# A nanobody against a DUF4258 protein

Our starting design is a nanobody that lays its CDR2 along a strand near its target's C-terminus, while CDR1 and CDR3 gather around neighbouring loops. The target is a DUF4258 domain-containing protein from Thermoproteota, possibly just one domain of it.

Target sequence: MSVEKCISKPGAVTVSLVEGYIQVNNNTPCHLHVKALEVEHTITTLVYEPGSIEPTKSAKRHIRERINVDAVIPPGDRLRIYFGPHENVDRVVVIVGDEYGREYRIVTPIVRFEEEEKGKE

Starting nanobody: QVQLQESGGGLVQPGGSLRLSCIASGRTFSIFSVGWFRQVPGKERTFVSGINLEKRRKYYVNSVKGRFTISRDRAKNTVYLQMNSLKPEDTAVYYCAATDAETYDYYWGQGTQVTVSS

The predicted pose of the binder on its target:
Amino acid sequence: MSVEKCISKPGAVTVSLVEGYIQVNNNTPCHLHVKALEVEHTITTLVYEPGSIEPTKSAKRHIRERINVDAVIPPGDRLRIYFGPHENVDRVVVIVGDEYGREYRIVTPIVRFEEEEKGKE
Amino acid sequence: QVQLQESGGGLVQPGGSLRLSCIASGRTFSIFSVGWFRQVPGKERTFVSGINLEKRRKYYVNSVKGRFTISRDRAKNTVYLQMNSLKPEDTAVYYCAATDAETYDYYWGQGTQVTVSS
Repeated sequence: MSVEKCISKPGAVTVSLVEGYIQVNNNTPCHLHVKALEVEHTITTLVYEPGSIEPTKSAKRHIRERINVDAVIPPGDRLRIYFGPHENVDRVVVIVGDEYGREYRIVTPIVRFEEEEKGKE
Repeated sequence: QVQLQESGGGLVQPGGSLRLSCIASGRTFSIFSVGWFRQVPGKERTFVSGINLEKRRKYYVNSVKGRFTISRDRAKNTVYLQMNSLKPEDTAVYYCAATDAETYDYYWGQGTQVTVSS
């Protein structure tokens, strides 16, 4: 079974943001080798005029960061990676590798997860 | 093979509720997960909510959090999507999909139309 088949459907891999962690959820029946995350987020920076100790304006900067992971997520399981207290994560791309060294970029939905209540099924 | 049949779609006013059903039949013992997706004309199908049956975990996109609840009835091989506080933005064709743990195949239903309009 190829990794490409495992990840070919929407929602195969989703991401949750949990108290400074990026949680990668493997919603496939496959073991997924996560190589890296590419995190897009927005920060606000203060802009100062030369010679001024007070900012004259603020600017939003769009930042793309790569976080090396190199971990395997078992089927249906999750992996938490500390990112920090950034409320403005816009997008997470999960980079998955296969046994041939190829990488696949998965633009993930950001989701909230819950445990299913026992006994309700 | 697994066959999926959606039902429960319809026309409803904003603030209303609908419950969608996804009934699975055929070789269902190896289904790993079931998900709900929606599609607006001219756009690609997007994830709404999912349930991993073995790990007992539910997932929701933020736009439906607190309004939609995914659940299942194992005896009936049925997964539900309870949709409350519906908004015009929820108007779409809703599809369920199942993932087979043994073959890794995805099986899709035919879709059911949900229309939220006054």

Every structure and outcome here is computed, not measured. Numbering runs sequentially along each chain, without an antibody scheme.

The nanobody's Arg56, Lys58 and Tyr60 pair backbone to backbone with the target's Glu116, Glu114 and Arg112. Its Phe32 lies against target Asn27, Thr28, Pro29, Pro75 and Gly76, and its Asp105 forms a salt bridge with target Lys5. This design is our current lead, and each edit changes the nanobody.

## Alanine 101 to isoleucine

We change alanine 101 to isoleucine, in CDR3, and predicted affinity decreases. Alanine only grazes the target's Pro29, and the mutant cannot be placed reliably. The added bulk may disturb the loop, but the contacts do not tell us.

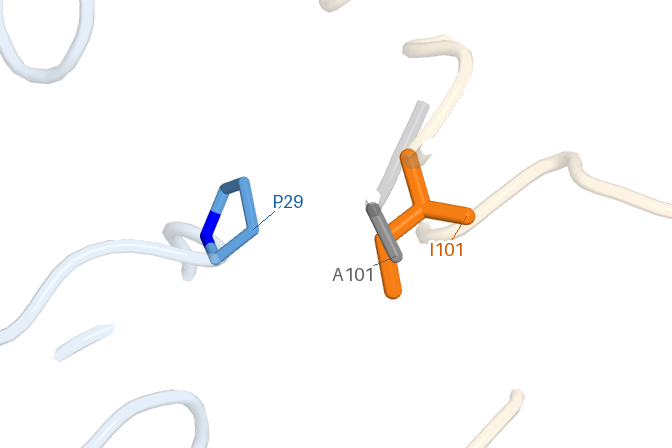
Alanine 101 to isoleucine beside target Pro29, with the old side chain gray, the new one orange and target residues blue. Each close-up shows one of several predicted models, with close polar atoms joined by dashes; the text counts only contacts that most of the models share.

## Phenylalanine 32 to methionine, alanine 101 to isoleucine

Combine phenylalanine 32 to methionine with alanine 101 to isoleucine, and the mutant comes out far behind in the prediction. Its position on the target is uncertain. Flexible methionine may replace the flat CDR1 ring poorly against the target's Pro29 and Pro75, though we never see that edit alone.

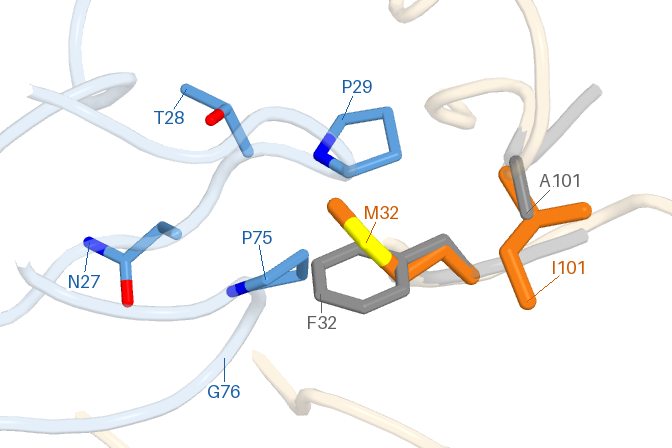
Phenylalanine 32 to methionine and alanine 101 to isoleucine, laid onto the earlier pose, with target Asn27, Thr28, Pro29, Pro75 and Gly76.

## Arginine 57 to proline

With arginine 57 to proline, in CDR2, predicted affinity decreases sharply. Arginine hydrogen-bonds to the backbone of target Gly76 and forms salt bridges with Asp77 and Glu115, although it sits near the like-charged Arg78. The mutant has no dependable pose. Proline's rigid backbone plausibly distorts the pairing on either side.

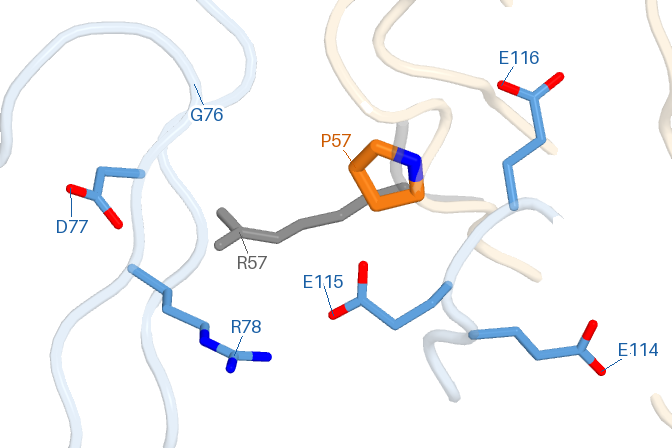
Arginine 57 to proline, laid onto the earlier pose, with target Gly76, Asp77, Arg78 and Glu114 to Glu116.

## Aspartate 100 to threonine

Aspartate 100 to threonine gives a mutant that is inferior by the score. This CDR3 aspartate merely brushes the target's Pro29, yet without it the placement becomes uncertain. The contacts leave that unexplained.

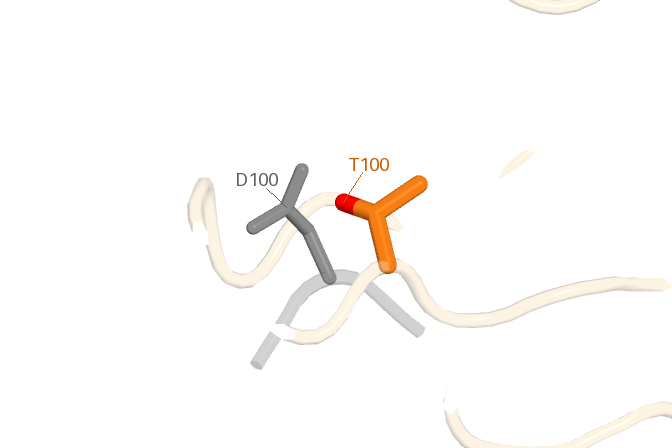
Aspartate 100 to threonine, with no target residue close enough to draw.

## Phenylalanine 32 to threonine

Now take phenylalanine 32 to threonine: predicted affinity decreases steeply. The ring spans two target loops, around Pro29 and Gly76, and no convincing arrangement emerges without it. Threonine is probably too small to cover that surface.

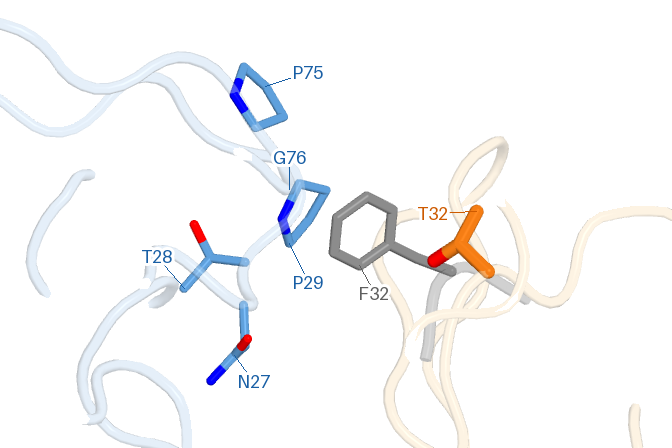
Phenylalanine 32 to threonine, with target Asn27, Thr28, Pro29, Pro75 and Gly76.

## Arginine 56 to tyrosine

Arginine 56 to tyrosine also finishes far behind in the prediction. Besides its backbone pairing, this CDR2 arginine forms a salt bridge with target Glu116 and a hydrogen bond to the Glu117 backbone. The mutant cannot be positioned with confidence. A neutral ring seems a poor partner for this glutamate-rich stretch.

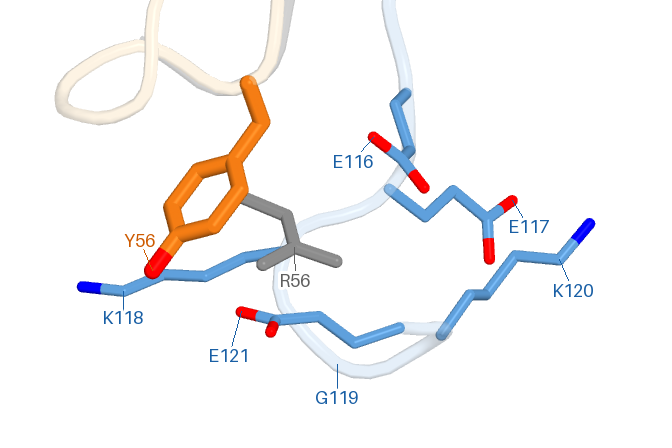
Arginine 56 to tyrosine, with target Glu116 through Glu121.

## Tyrosine 104 to glycine

We change tyrosine 104 to glycine, in CDR3, and predicted affinity increases. Tyrosine rests against the target's Met1, Cys6, Pro29 and Cys30, whereas glycine only skims Met1, Lys5 and Pro29. The nanobody's Phe47 also loses touch with target Pro109. Lost contacts cannot explain a gain; perhaps glycine lets the loop settle with less strain. This mutant becomes the current lead.

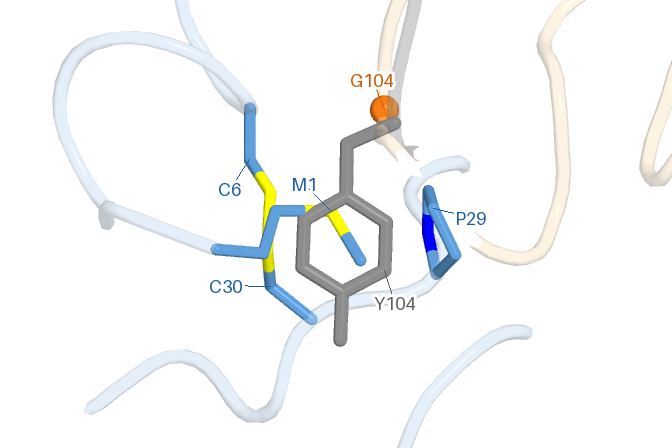
Tyrosine 104 to glycine, with target Met1, Cys6, Pro29 and Cys30.

## Serine 33 to phenylalanine

Serine 33 to phenylalanine, in CDR1, is superior by the score. Serine hardly reaches the target's Asn27, while the ring lies against it, probably filling spare room. The nanobody's Phe47 regains target Pro109, and its Tyr60 adds a hydrogen bond to target Glu114. We carry this edit forward alongside Gly104.

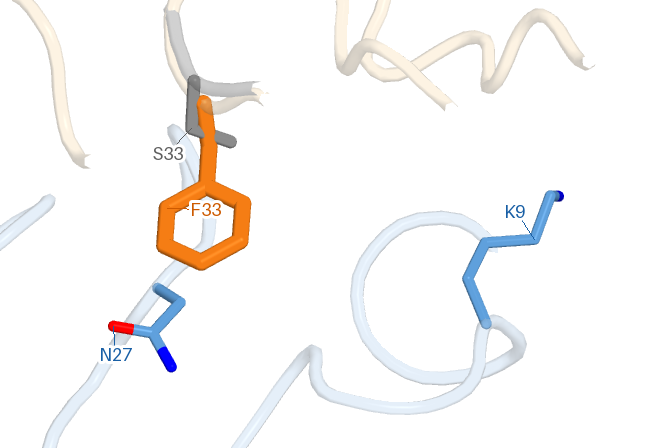
Serine 33 to phenylalanine, with target Lys9 and Asn27.

## Arginine 56 to asparagine, aspartate 105 to glutamine

Together, arginine 56 to asparagine and aspartate 105 to glutamine make predicted affinity decrease greatly. Both edits neutralize a salt-bridge partner, one for target Glu116 and the other for target Lys5, and the modelled complex becomes unreliable. Lost charge pairing is a likely cause, but we cannot divide the blame.

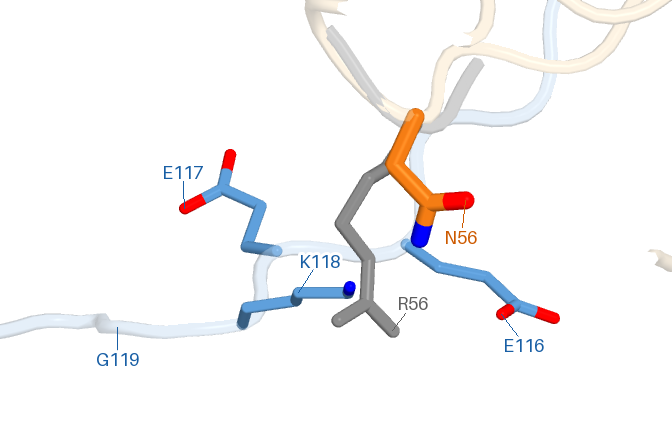
Arginine 56 to asparagine, with target Glu116, Glu117, Lys118 and Gly119.

## Phenylalanine 33 to proline

Phenylalanine 33 to proline leaves the mutant far behind in the prediction. We remove the ring that meets target Asn27, and no trustworthy pose results. Since serine is tolerated here, proline probably does additional harm by constraining the CDR1 backbone.

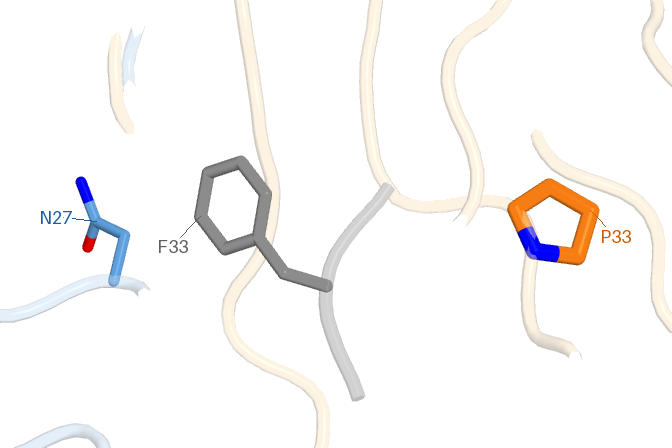
Phenylalanine 33 to proline, laid onto the earlier pose, with target Asn27.

## Phenylalanine 32 to tyrosine, arginine 57 to threonine

Pairing phenylalanine 32 to tyrosine with arginine 57 to threonine is inferior by the score. Tyrosine keeps target Thr28 and Pro29 and hydrogen-bonds to the Gly76 backbone, but lets go of Asn27 and Pro75. Threonine trades arginine's polar contacts for contact with target Phe113. The nanobody's Tyr59 gains a hydrogen bond to target Asn27, while its Tyr60 loses one to Glu114. Either edit could be responsible.

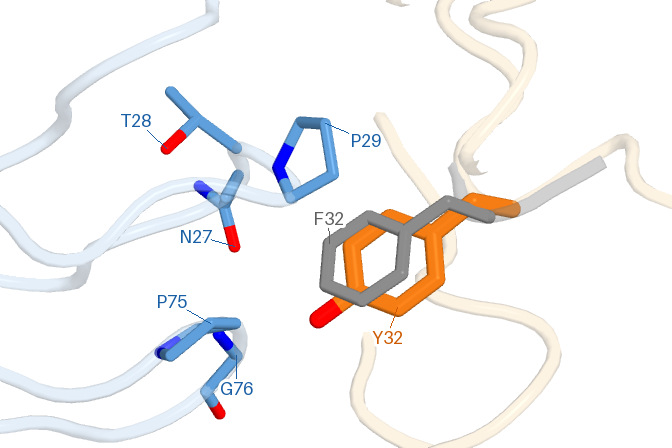
Phenylalanine 32 to tyrosine, with target Asn27, Thr28, Pro29, Pro75 and Gly76.

## Alanine 101 to serine

With alanine 101 to serine, predicted affinity decreases. Both residues touch target Pro29 only lightly, and the losses appear elsewhere: the nanobody's Phe32 leaves Pro75, its Arg57 loses the Glu115 salt bridge, and its Thr103 loses a backbone hydrogen bond to Lys5. A subtle shift in how the nanobody sits may be the reason.

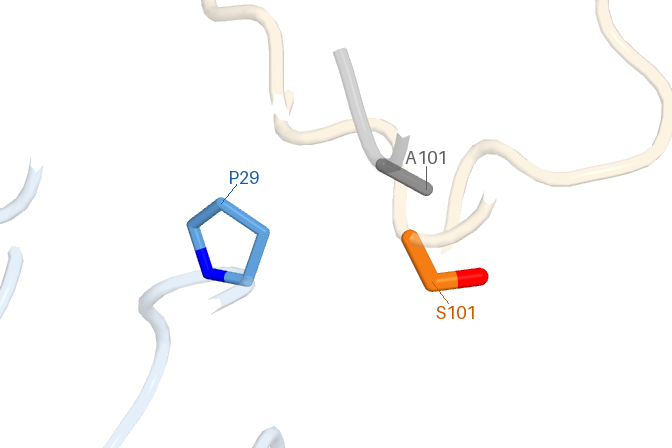
Alanine 101 to serine, with target Pro29.

## Glutamate 102 to leucine

Glutamate 102 to leucine, in CDR3, comes out behind in the prediction. Like glutamate, leucine scarcely meets the target's Met1, so its hydrophobic surface finds little to cover. The nanobody's Tyr59 gains target Asn27 and its Arg74 a salt bridge to Glu121, while its Phe32 loses Pro75. These mixed changes offer no clear explanation.

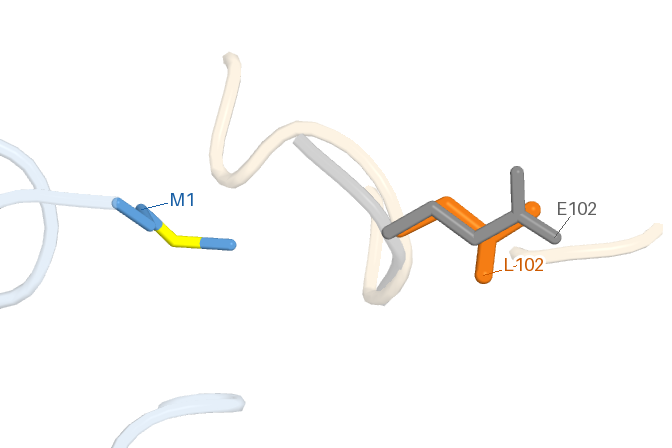
Glutamate 102 to leucine, with target Met1.

## Asparagine 52 to leucine, arginine 57 to isoleucine

Make two CDR2 edits, asparagine 52 to leucine and arginine 57 to isoleucine, and predicted affinity increases. Asparagine just grazes target Gly76, but leucine nestles against both Gly76 and Asn27. Isoleucine gives up arginine's Gly76 hydrogen bond and Glu115 salt bridge, meets target Phe113, and removes a positive charge beside Arg78.

Nearby, the salt bridge to target Glu116 passes from the nanobody's Arg56 to its Lys58. Its Tyr59 gains a hydrogen bond to Asn27, and its Tyr60 loses one to Glu114. Better nonpolar packing and less repulsion could explain the gain, though neither edit earns credit alone. Both join the current lead.

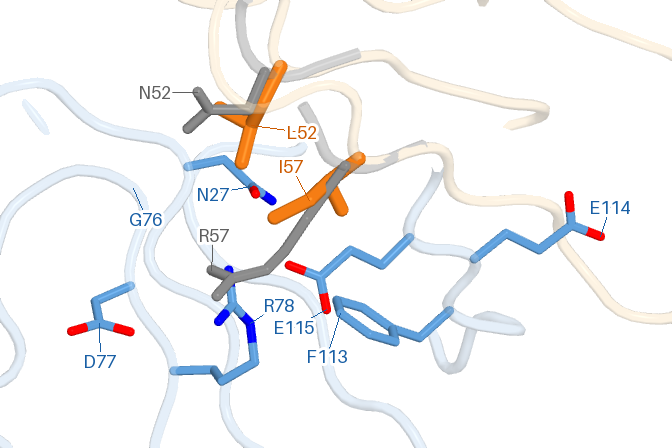
Asparagine 52 to leucine and arginine 57 to isoleucine, with target residues including Asn27, Gly76, Arg78, Phe113 and Glu115.

## Alanine 101 to isoleucine, aspartate 105 to serine

Alanine 101 to isoleucine with aspartate 105 to serine is far inferior by the score. Isoleucine does settle against target Pro29 here, but serine holds no lasting contact. Target Lys5 loses both its salt bridge and its hydrogen bond from the nanobody's Thr103 backbone. That may loosen CDR3, although isoleucine alone is also unfavorable in the starting design.

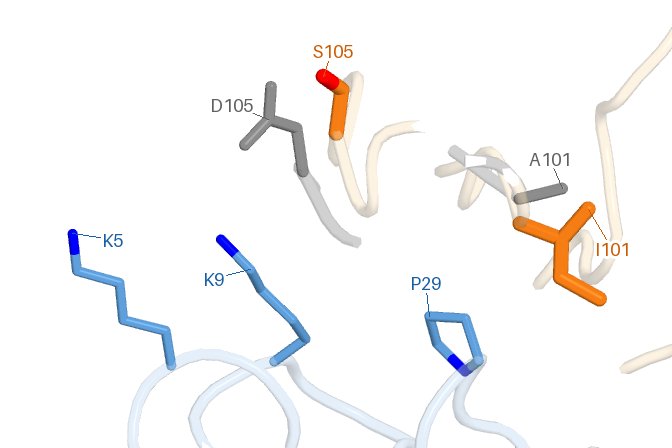
Alanine 101 to isoleucine and aspartate 105 to serine, with target Lys5, Lys9 and Pro29.

## Lysine 55 to threonine, lysine 58 to arginine

For lysine 55 to threonine with lysine 58 to arginine, both in CDR2, predicted affinity decreases. Threonine gives up lysine's contact with target Gly76. Arginine keeps the backbone pairing with target Glu114 but loses the Glu116 salt bridge, despite carrying the same charge. The nanobody's Arg56 also loses its backbone bond to Glu116, suggesting that the paired strands fray.

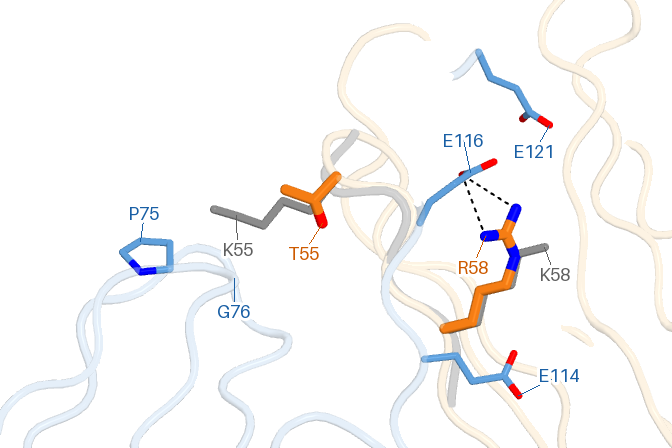
Lysine 55 to threonine and lysine 58 to arginine, with target Pro75, Gly76, Glu114, Glu116 and Glu121.

## What this target wants

The best design carries serine 33 to phenylalanine, asparagine 52 to leucine, arginine 57 to isoleucine and tyrosine 104 to glycine. It comes out far ahead of the start in the prediction, with a confidently modelled interface.

Final nanobody: QVQLQESGGGLVQPGGSLRLSCIASGRTFSIFFVGWFRQVPGKERTFVSGILLEKRIKYYVNSVKGRFTISRDRAKNTVYLQMNSLKPEDTAVYYCAATDAETGDYYWGQGTQVTVSS

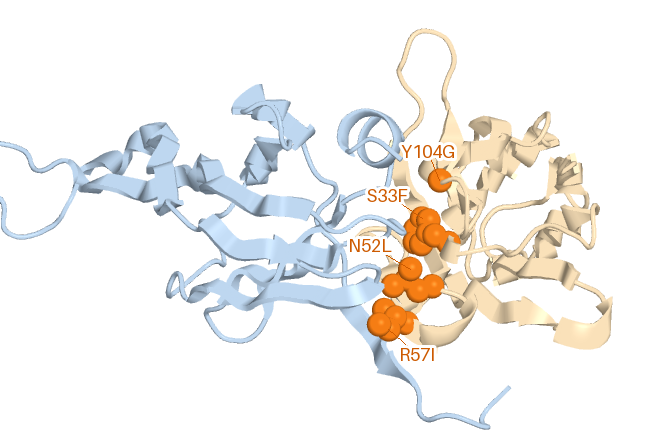
The final complex, with the target pale blue, the nanobody pale orange and the changed side chains as orange spheres.

The predictions favor a binder that pairs its backbone with target Arg112, Glu114 and Glu116, and offers positive side chains, Arg56 and Lys58, to the acidic tail. They favor phenylalanine at binder position 32, over target Pro29 and Pro75, and another at 33, against Asn27. Leu52 and Ile57 are favored as a pair, facing target Asn27, Gly76 and Phe113. Beside them, the binder's Tyr59 and framework Phe47 cover target Val111, though neither is tested by an edit.

In CDR3, the predictions prefer alanine at 101, glycine at 104 and the original acidic residues, with Asp105 facing target Lys5. They argue against proline at 33 or 57, shrinking the ring at 32, and neutralizing Arg56 or, on the evidence of paired edits, Asp105. Extra hydrophobic bulk is disfavored at 101 and 102, where the binder only skirts the target.